# An antibody Fv against fatty acid-binding protein 12

The target is fatty acid-binding protein 12: MIDQLQGTWKSISCENSEDYMKELGIGRASRKLGRLAKPTVTISTDGDVITIKTKSIFKNNEISFKLGEEFEEITPGGHKTKSKVTLDKESLIQVQDWDGKETTITRKLVDGKMVVESTVNSVICTRTYEKVSSNSVSNS

The starting Fv, with its heavy chain (HC) and light chain (LC): VH: EVKLEESGGGLVQPGGSMKLSCAASGFPFQVFRMDWVRQSPEKGLEWVAEIKNMVYSYATNYAESVKGRFTISRDDSRSVVYLQMNNLKPEDTGIYYCTGSRLNYWGQGTTLTVSS VL: DIVLTQSPASLAVSLGQRATISCRASESVTSGFSNGLNWFQQKAGQPPKFLIYAASKLNSGVPARFSGSGSGTDFSLIIHPVEEDDTAVYFCQQFHSLPLTFGGGTKLEIK

Backbone model:
């Protein structure tokens, strides 16, 4: 299931993040900082609850949810969204409803790396993560 | 480039049926919420129906004026959204637009005329 | 259903001047700091084009001479400076609750 996505992941590449942030309405100063970020993402489970923690030099974020159940989250930009996450064919698919926009974040394993595709309108941002070689995966 | 192309409109008598199709390309169709919106001189722009994506189990919502008569559906493998319209009334006359991504993208529309 | 009332029904504005279009909702379309109101432009023979989302945020590719403001029940679309290409009908649209509803439109002409 999602066992292969569990662990700590560090960003090694990002494509099209500037246009994605523009499409979300993120200001120029924040976009400059966002381009410099190399986030670390930790995915863990406790029973049927999934937790995704994102750490970067600019913003930290944490969400906890059950698959198929709607939840509220606060994005790094400070906006409250309604979100829902499902699992389809080893892809963890998240939808966020924000300001009448709908964004989709897909997390899947490709050749041992986590590939995260974020879509708003026709703009797609792709961030690739490499698993941190660490014995602490079970502790996160 | 996002493209939405409606088809299936035409002339139909009151009480008749018609099915509209909307072919989509240039975007990840399966992640989009899709809507039908119609326009007439008498009522202006009027939202008709929505269908959500797989994350929401393809849930649908309808305007009260069409509930029970219209059915929105989608085929993600073919990137097509449909509107089945039954028991058509003269007030259903108008241009029907297929829209995607919370009304961000619009087709050119297909005209439905319900007249004796 | 939330009724959106636009005013004026039509206006004529000189090239380079300011056009102001108002939209009043029959009940608040604001939830917290989020405004559930969009603006669309429709030119003759064309579908509507998305301009402004969440009352004041420009959609991608929309010129900066378009702006929006307001909250609660009262909203405005401002076009400054007005250009010849702005001849169109403008619609507000709320997404606060279903059914989604549109204003009746405001026709802008360049005189």
């Amino acid at each position: 299931m999602i066992d292969q996505l569990q662990g700590t992941w560090k960003s090694i590449s990002c494509e099209n993040s500037e246009d994605y942030m523009k499409e979300l309405g993120i200001g120029r100063a924040s976009r400059k900082l966002g381009r410099l970020a190399k986030p670390t993402v930790t995915i863990s489970t406790d029973g049927d609850v999934i937790t995704i923690k994102t750490k970067s030099i600019f913003k930290n974020n944490e969400i906890s949810f059950k698959l198929g159940e709607e939840f509220e989250e606060i994005t790094p930009g400070g906006h409250k969204t309604k979100s829902k996450v499902t699992l389809d064919k080893e892809s963890l698919i998240q939808v966020q409803d924000w300001d009448g926009k709908e964004t989709t974040i897909t997390r899947k394993l490709v050749d041992g790396k986590m590939v995260v595709e974020s879509t708003v309108n026709s703009v797609i941002c792709t961030r690739t993560y490499e698993k941190v070689s660490s014995n602490s995966v079970s502790n996160s | 480039e996002v493209k939405l192309e409606e088809s299936g409109g035409g002339l139909v008598q009151p009480g008749g049926s018609m099915k509209l199709s909307c072919a989509a390309s240039g975007f990840p169709f399966q992640v989009f919420r899709m809507d039908w919106v119609r326009q007439s001189p008498e009522k202006g722009l009027e939202w008709v129906a929505e269908i959500k994506n797989m994350v929401y189990s393809y849930a649908t919502n309808y305007a009260e004026s069409v509930k029970g008569r219209f059915t929105i559906s989608r085929d993600d493998s073919r990137s097509v959204v449909y509107l089945q319209m039954n028991n058509l009334k003269p007030e259903d006359t108008g241009i029907y637009y297929c829209t995607g991504s919370r009304l961000n993208y619009w087709g050119q529309g297909t005209t439905l005329t319900v007249s004796s | 259903d939330i009724v959106l009332t636009q005013s004026p029904a039509s206006l004529a504005v000189s090239l380079g001047q300011r056009a102001t279009i108002s939209c009043r909702a029959s009940e608040s379309v604001t939830s917290g700091f989020s405004n559930g109101l969009n603006w669309f432009q429709q030119k003759a023979g064309q579908p509507p084009k998305f301009l402004i989302y969440a009352a004041s945020k420009l959609n991608s590719g929309v010129p900066a001479r378009f702006s929006g403001s307001g909250s609660g029940t009262d909203f405005s679309l401002i076009i400054h400076p007005v250009e010849e290409d702005d001849t169109a009908v403008y619609f507000c649209q709320q997404f606060h609750s279903l059914p989604l509803t549109f204003g009746g439109g405001t026709k802008l002409e360049i005189k």

The site lies mainly on the target's β-strands and their connecting loops. At the start, the HC covers a strand surface that includes K84, T86, I93 and V95, and reaches E102 and the N121–S122 loop. The LC gathers around target D99, G100 and K101 and extends to E23 on a helix.

Every structure and binding effect described here is computed, not measured. Antibody residues are labelled HC or LC and numbered sequentially along each chain; unlabelled residues belong to the target.

## Round 1: CDR-H1 and the CDR-L2 region

Grafting HC V31S, HC R33M, LC Y53R and LC A54G onto the starting design is predicted to loosen its grip on the target greatly. The variant has no reliable modelled pose, so only the old contacts offer clues.

HC V31 rests against T104, and HC R33 forms a salt bridge with E102 that methionine cannot make. Framework residue LC Y53 lies against D99 and K101, with LC A54 also touching D99. Losing a charge pair, an aromatic ring and small nonpolar contacts together may be too much. The starting design remains the running best.

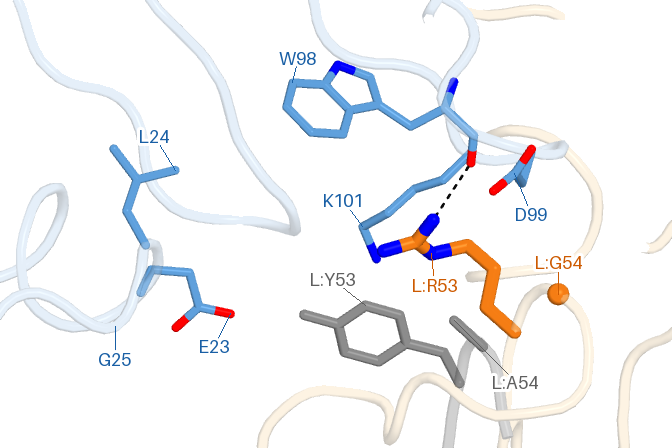
LC Y53R and A54G near target W98, D99 and K101, with old side chains in gray, new ones in orange and target residues in blue. Only one of the repeated predictions is pictured each time, with dashes for its possible hydrogen bonds; some don't hold up in repeat predictions, and the text doesn't count them.

## Round 2: CDR-L1

The predicted outcome of LC V29I and G32E for engagement of the target is an improvement. Neither original residue holds a lasting contact, nor does the new LC I29. LC E32 sits near E72, an unfavorable pairing of like charges.

The gain may come from next door: LC F33 now settles against E72, K80 and T81, although LC S34 loses its hydrogen bond to D99. Replacing a flexible glycine could help position that ring. Both substitutions are carried forward.

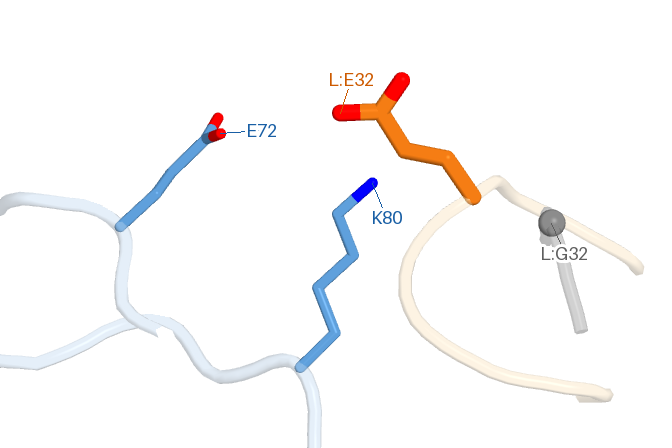
LC G32E with target E72 and K80.

## Round 3: CDR-H1 and CDR-H3

The variant with HC Q30Y, V31L and L103F is predicted to bind more strongly than the running best. HC L31 keeps the valine's contact with T104, and HC Y30 grazes T106, where glutamine made no lasting contact. HC position 103 stays out of the interface.

Larger side chains may cover the threonines' methyl groups better. However, the model also loses a salt bridge from HC R102 to E102 and a hydrogen bond from HC N104 to K101, so the contacts explain the gain only partly. All three substitutions are kept.

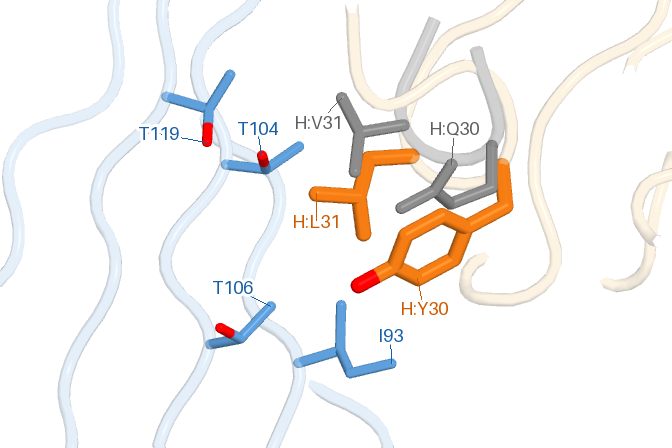
HC V31L and Q30Y with target I93, T104, T106 and T119.

## Round 4: CDR-H1 and CDR-H2

When HC F27S and V55W are introduced, the complex is predicted to be much weaker. HC F27 lies against S122 in the running best, and serine gives up that contact. HC V55 nestles among K84, T86, I93 and V95; tryptophan keeps I93 and V95 and reaches D88, but leaves K84 and T86.

HC Y56 also loses K84, and HC P28 loses T119. The indole may be too bulky for a spot that suits valine, though the missing phenylalanine could matter as much. Neither substitution is kept.

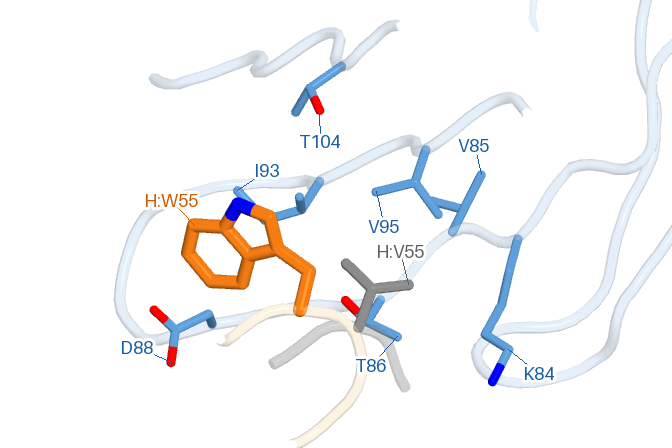
HC V55W with target K84, T86, D88, I93 and V95.

## Round 5: CDR-L1 and the CDR-L2 region

Grafting LC E32I, S34Y, Y53S and K57Y onto the running best is expected to loosen its grip sharply. The model cannot place this variant with confidence.

In the running best, LC E32 now shows a salt bridge with K80, and LC K57 makes one with D99. Neither replacement carries a charge. The set also removes the LC Y53 ring from D99 and K101 and puts a bulky residue where LC S34 touches D99. Disrupted contacts around D99 are a plausible cause, and the set is dropped.

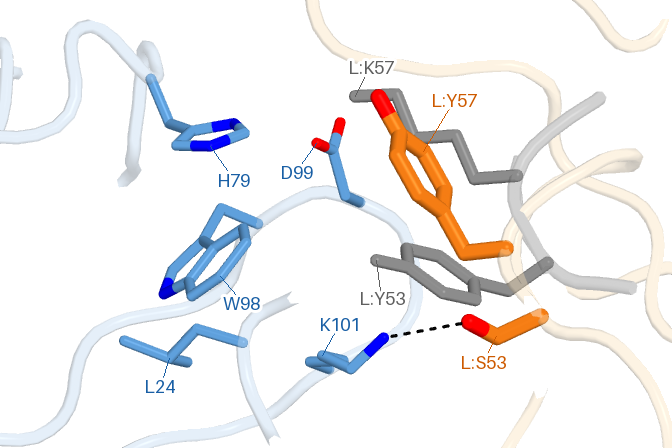
LC Y53S and K57Y near target W98, D99 and K101.

## Round 6: CDR-H2, CDR-L2 and CDR-L3

The computed outcome of HC Y56H, LC N59K and LC F95R for target engagement is a large loss. Again, no trustworthy pose emerges.

HC Y56 covers K84 and V95, LC N59 hydrogen-bonds to K101, and LC F95 lies over D99 and G100. Histidine offers less surface than tyrosine, lysine could repel K101, and arginine replaces a hydrophobic ring with a flexible, charged chain. Any of these could contribute, and the running best stands.

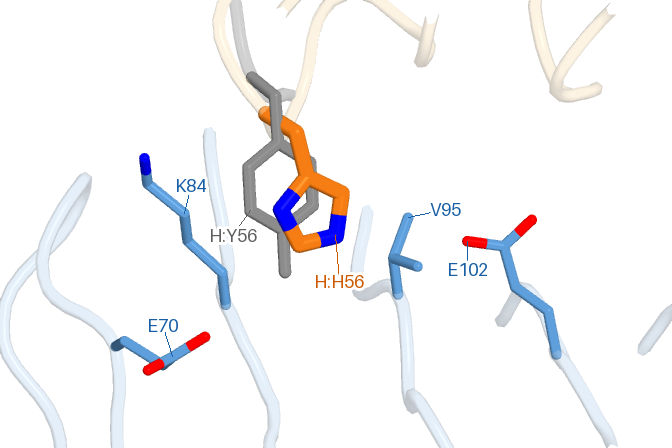
HC Y56H with target E70, K84, V95 and E102.

## Round 7: CDR-H1, CDR-H3, CDR-L1 and CDR-L3

The variant with HC F32S, HC Y105H, LC S34T and LC H96N is expected to bind more strongly than the running best. LC T34 touches D99 as the serine did and restores a hydrogen bond to it, perhaps because the branched side chain holds its hydroxyl in place. Elsewhere, HC Y56 gains a hydrogen bond to E70, and LC S60 fits against E23. LC position 96 makes no lasting contact either way.

There are losses too. HC S32 gives up the phenylalanine's contacts with T119 and N121 and only brushes E102. HC H105 stays against N121 without the tyrosine's hydrogen bonds to S122, and HC S101 loses its bond to N121. The gains apparently outweigh these, and all four substitutions are carried forward.

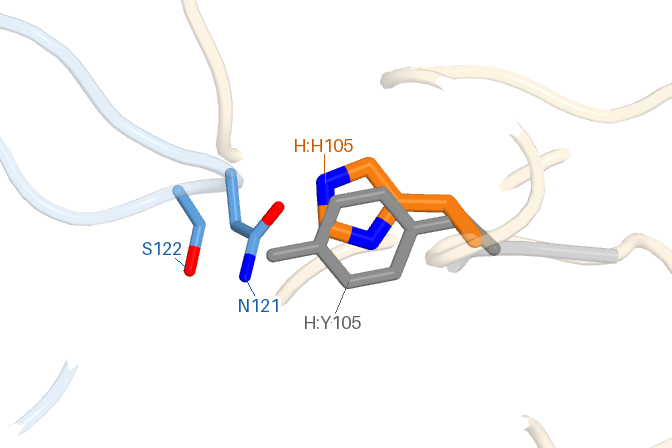
HC Y105H with target N121 and S122.

## Round 8: CDR-H1 and CDR-L1

When HC P28V, HC L31M and LC T34N are introduced, the modelled complex is far weaker. HC V28 touches T119 and I124 just as proline does, while HC M31 keeps T104 and trades T106 for I93. LC N34 bonds to the backbone of D99, replacing the threonine's side-chain bond and close fit.

The bond from HC Y56 to E70 and the packing of LC S60 against E23 also disappear. These modest changes hardly explain so large a drop, though proline's rigidity may help shape CDR-H1. The set is discarded.

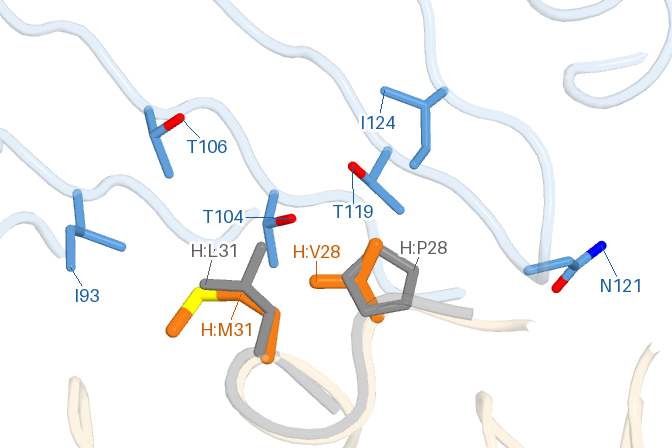
HC L31M and P28V with target I93, T104, T106, T119 and I124.

## Round 9: CDR-H3, CDR-L1 and the CDR-L2 region

Grafting HC S101Y with LC F33Q, Y53W and S60I onto the running best is predicted to weaken its hold severely. HC Y101 spreads over T119, N121 and S122, where serine only skims N121. LC Q33 exchanges the ring's contacts with E72, K80 and K82 for contact with H79 and hydrogen bonds to D99 and the K80 backbone.

LC W53 keeps K101 but moves from W98 and D99 toward L24, and LC I60 cannot hydrogen-bond to E23. HC R33 and HC Y56 lose their bonds to E102 and E70. The added bulk may shift the Fv at the expense of established contacts. Nothing is kept.

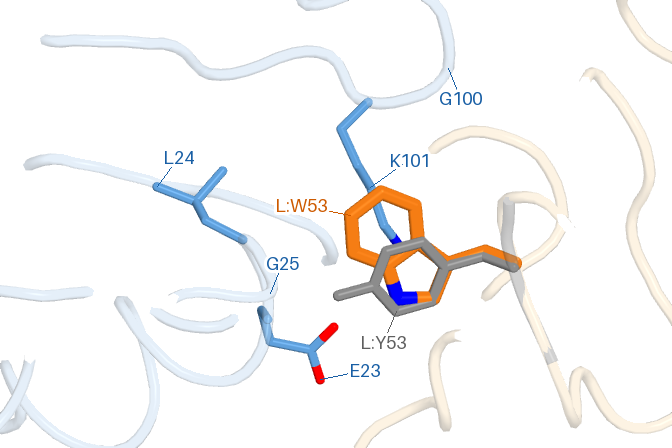
LC Y53W near target E23, L24, G100 and K101, with the old binder laid onto the new pose.

## Round 10: The HC loops and CDR-L2

The predicted outcome of HC P28S, Y56R and H105V with LC S60F is a steep loss of engagement. HC R56 forms salt bridges with E70 and D97 and bonds to the K82 backbone, but abandons the tyrosine's packing against K84 and V95.

HC S28 lets go of T119 and I124, and HC V105 lets go of N121. LC F60 touches K22 and E23 without the serine's hydrogen bond. Exposed salt bridges compete with water and probably cannot repay this much lost packing. The running best is unchanged.

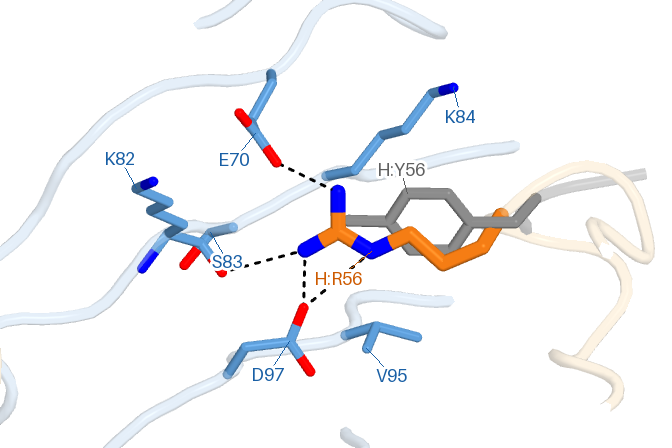
HC Y56R with target E70, K82, K84, V95 and D97.

## Round 11: CDR-H1 and CDR-L1

The variant with HC Y30E, HC S32F, LC E32D and LC T34S is predicted to bind more weakly than the running best. The restored HC F32 contacts E102, T119, V120 and N121, and LC D32 preserves the salt bridge with K80. HC E30 loses the light touch on T106, and LC S34 again lacks the hydrogen bond to D99.

Other contacts shift both ways: HC R102 gains a salt bridge with D97 but loses its bond to the G100 backbone, while HC M54 leaves I93 and LC Y53 leaves W98. The result fits a useful role for LC T34 without isolating it. These substitutions are dropped.

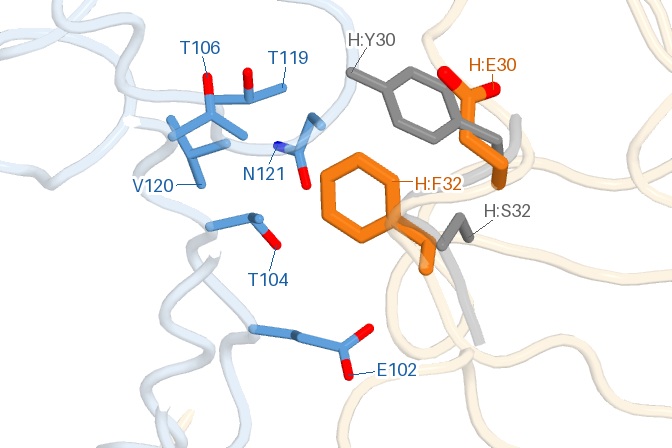
HC S32F and Y30E with target E102, T106, T119, V120 and N121.

## Round 12: CDR-H3 and CDR-L1

When HC H105S, LC E32W and LC F33Q are introduced, the predicted complex is about as tight as before. Both LC positions disengage, giving up the K80 salt bridge and the ring's contacts with E72, K80 and K82. HC S105 leaves N121 and just reaches S122.

New hydrogen bonds from HC S101 to S122 and LC N59 to N121 may compensate, although HC N104 loses its bond to N121. The patch around K80 thus appears dispensable in this combination. With no clear gain, the running best stays.

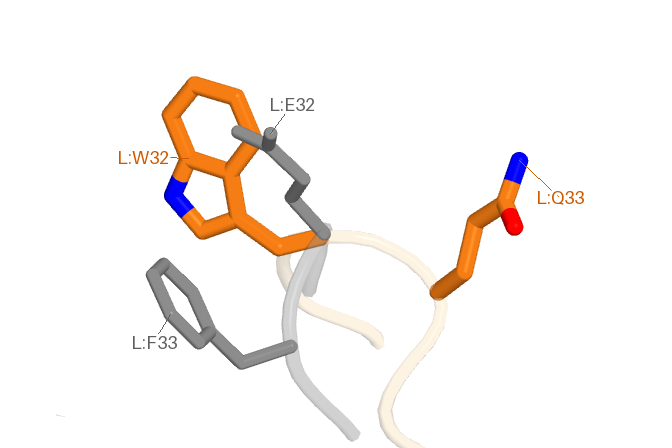
LC F33Q and E32W, with the old binder laid onto the new pose and no target residue close enough to be drawn.

## Round 13: CDR-L1 and the LC framework

Grafting LC T34P and Y53P onto the running best is computed to loosen its grip greatly. LC P34 still touches D99 but has no hydroxyl to bond with it. LC P53 retains only a faint contact with K101, where tyrosine spans W98, D99 and K101.

LC F33 also loses E72, and LC S60 loses its packing against E23. Proline removes a backbone hydrogen-bond donor and could distort the framework strand, and a new salt bridge from HC R102 to D97 does not appear to compensate. Neither substitution is kept.

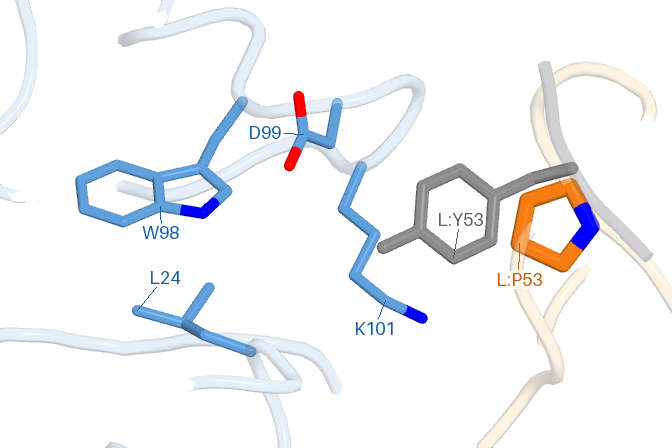
LC Y53P with target L24, W98, D99 and K101.

## Round 14: CDR-H1, CDR-L1 and CDR-L2

The expected outcome of HC F27V, HC R33L, LC F33L and LC S60G for target engagement is a loss. HC V27 only grazes S122, and HC L33 touches E102 without the backbone hydrogen bond seen with arginine. LC L33 keeps K80 and K82 but misses E72, and LC G60 cannot reproduce the serine's bond to E23.

HC N53 and HC H105 gain hydrogen bonds to E102 and the N121–S122 loop, while HC P28, M54 and Y56 lose T119, I93 and E70, respectively. Smaller side chains seem to thin the interface in several places. The set is not carried forward.

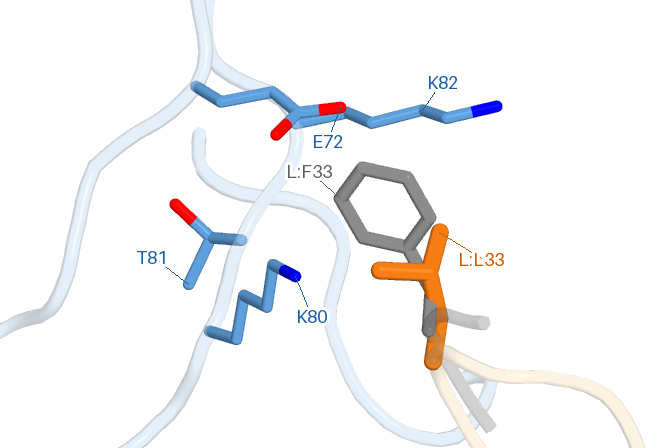
LC F33L with target E72, K80, T81 and K82.

## The final design

The best design overall comes from round 7: VH: EVKLEESGGGLVQPGGSMKLSCAASGFPFYLSRMDWVRQSPEKGLEWVAEIKNMVYSYATNYAESVKGRFTISRDDSRSVVYLQMNNLKPEDTGIYYCTGSRFNHWGQGTTLTVSS VL: DIVLTQSPASLAVSLGQRATISCRASESITSEFTNGLNWFQQKAGQPPKFLIYAASKLNSGVPARFSGSGSGTDFSLIIHPVEEDDTAVYFCQQFNSLPLTFGGGTKLEIK

It carries HC Q30Y, V31L, F32S, L103F and Y105H, with LC V29I, G32E, S34T and H96N. Its interface is modelled with confidence, and it is predicted to bind far better than the starting Fv.

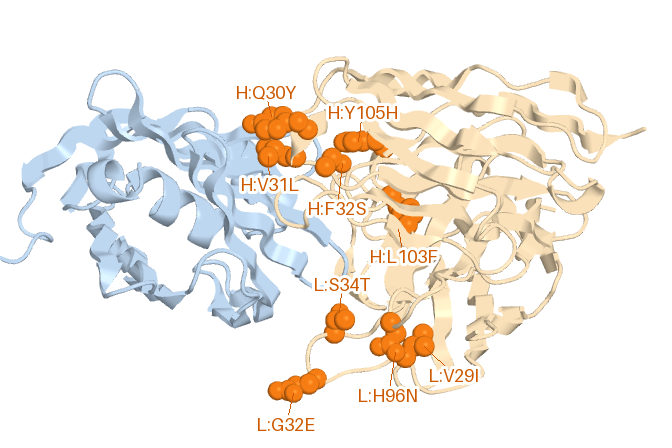
The whole final complex, with the target in pale blue, the binder in pale orange and side chains that differ from the start as orange spheres.

## What the target wants from a binder

Every round combines substitutions, so preferences at single positions are inferences. The predictions favor a close fit around the target's D99–K101 segment: tyrosine at LC 53, a small hydroxyl at LC 34, preferably threonine, and a positive charge at LC 57. LC A54, N59 and F95 and HC R102 complete this region. Every variant that replaces LC Y53 is predicted to bind far worse.

On the strands, the predictions favor a compact hydrophobic residue at HC 55 against I93 and V95, tyrosine at HC 56 across K84 and V95, and leucine at HC 31 over T104 and T106. They also support keeping HC F27 and P28 beside S122, T119 and I124, HC R33 at E102, and LC S60 bonded to E23. LC 32, LC 33 and HC 105 look more adaptable, and HC 32 can be small.

The changes to avoid, on these predictions, are extra bulk at HC 55 or LC 53, prolines in the LC positions facing D99, and trading established aromatic packing for exposed charge pairs.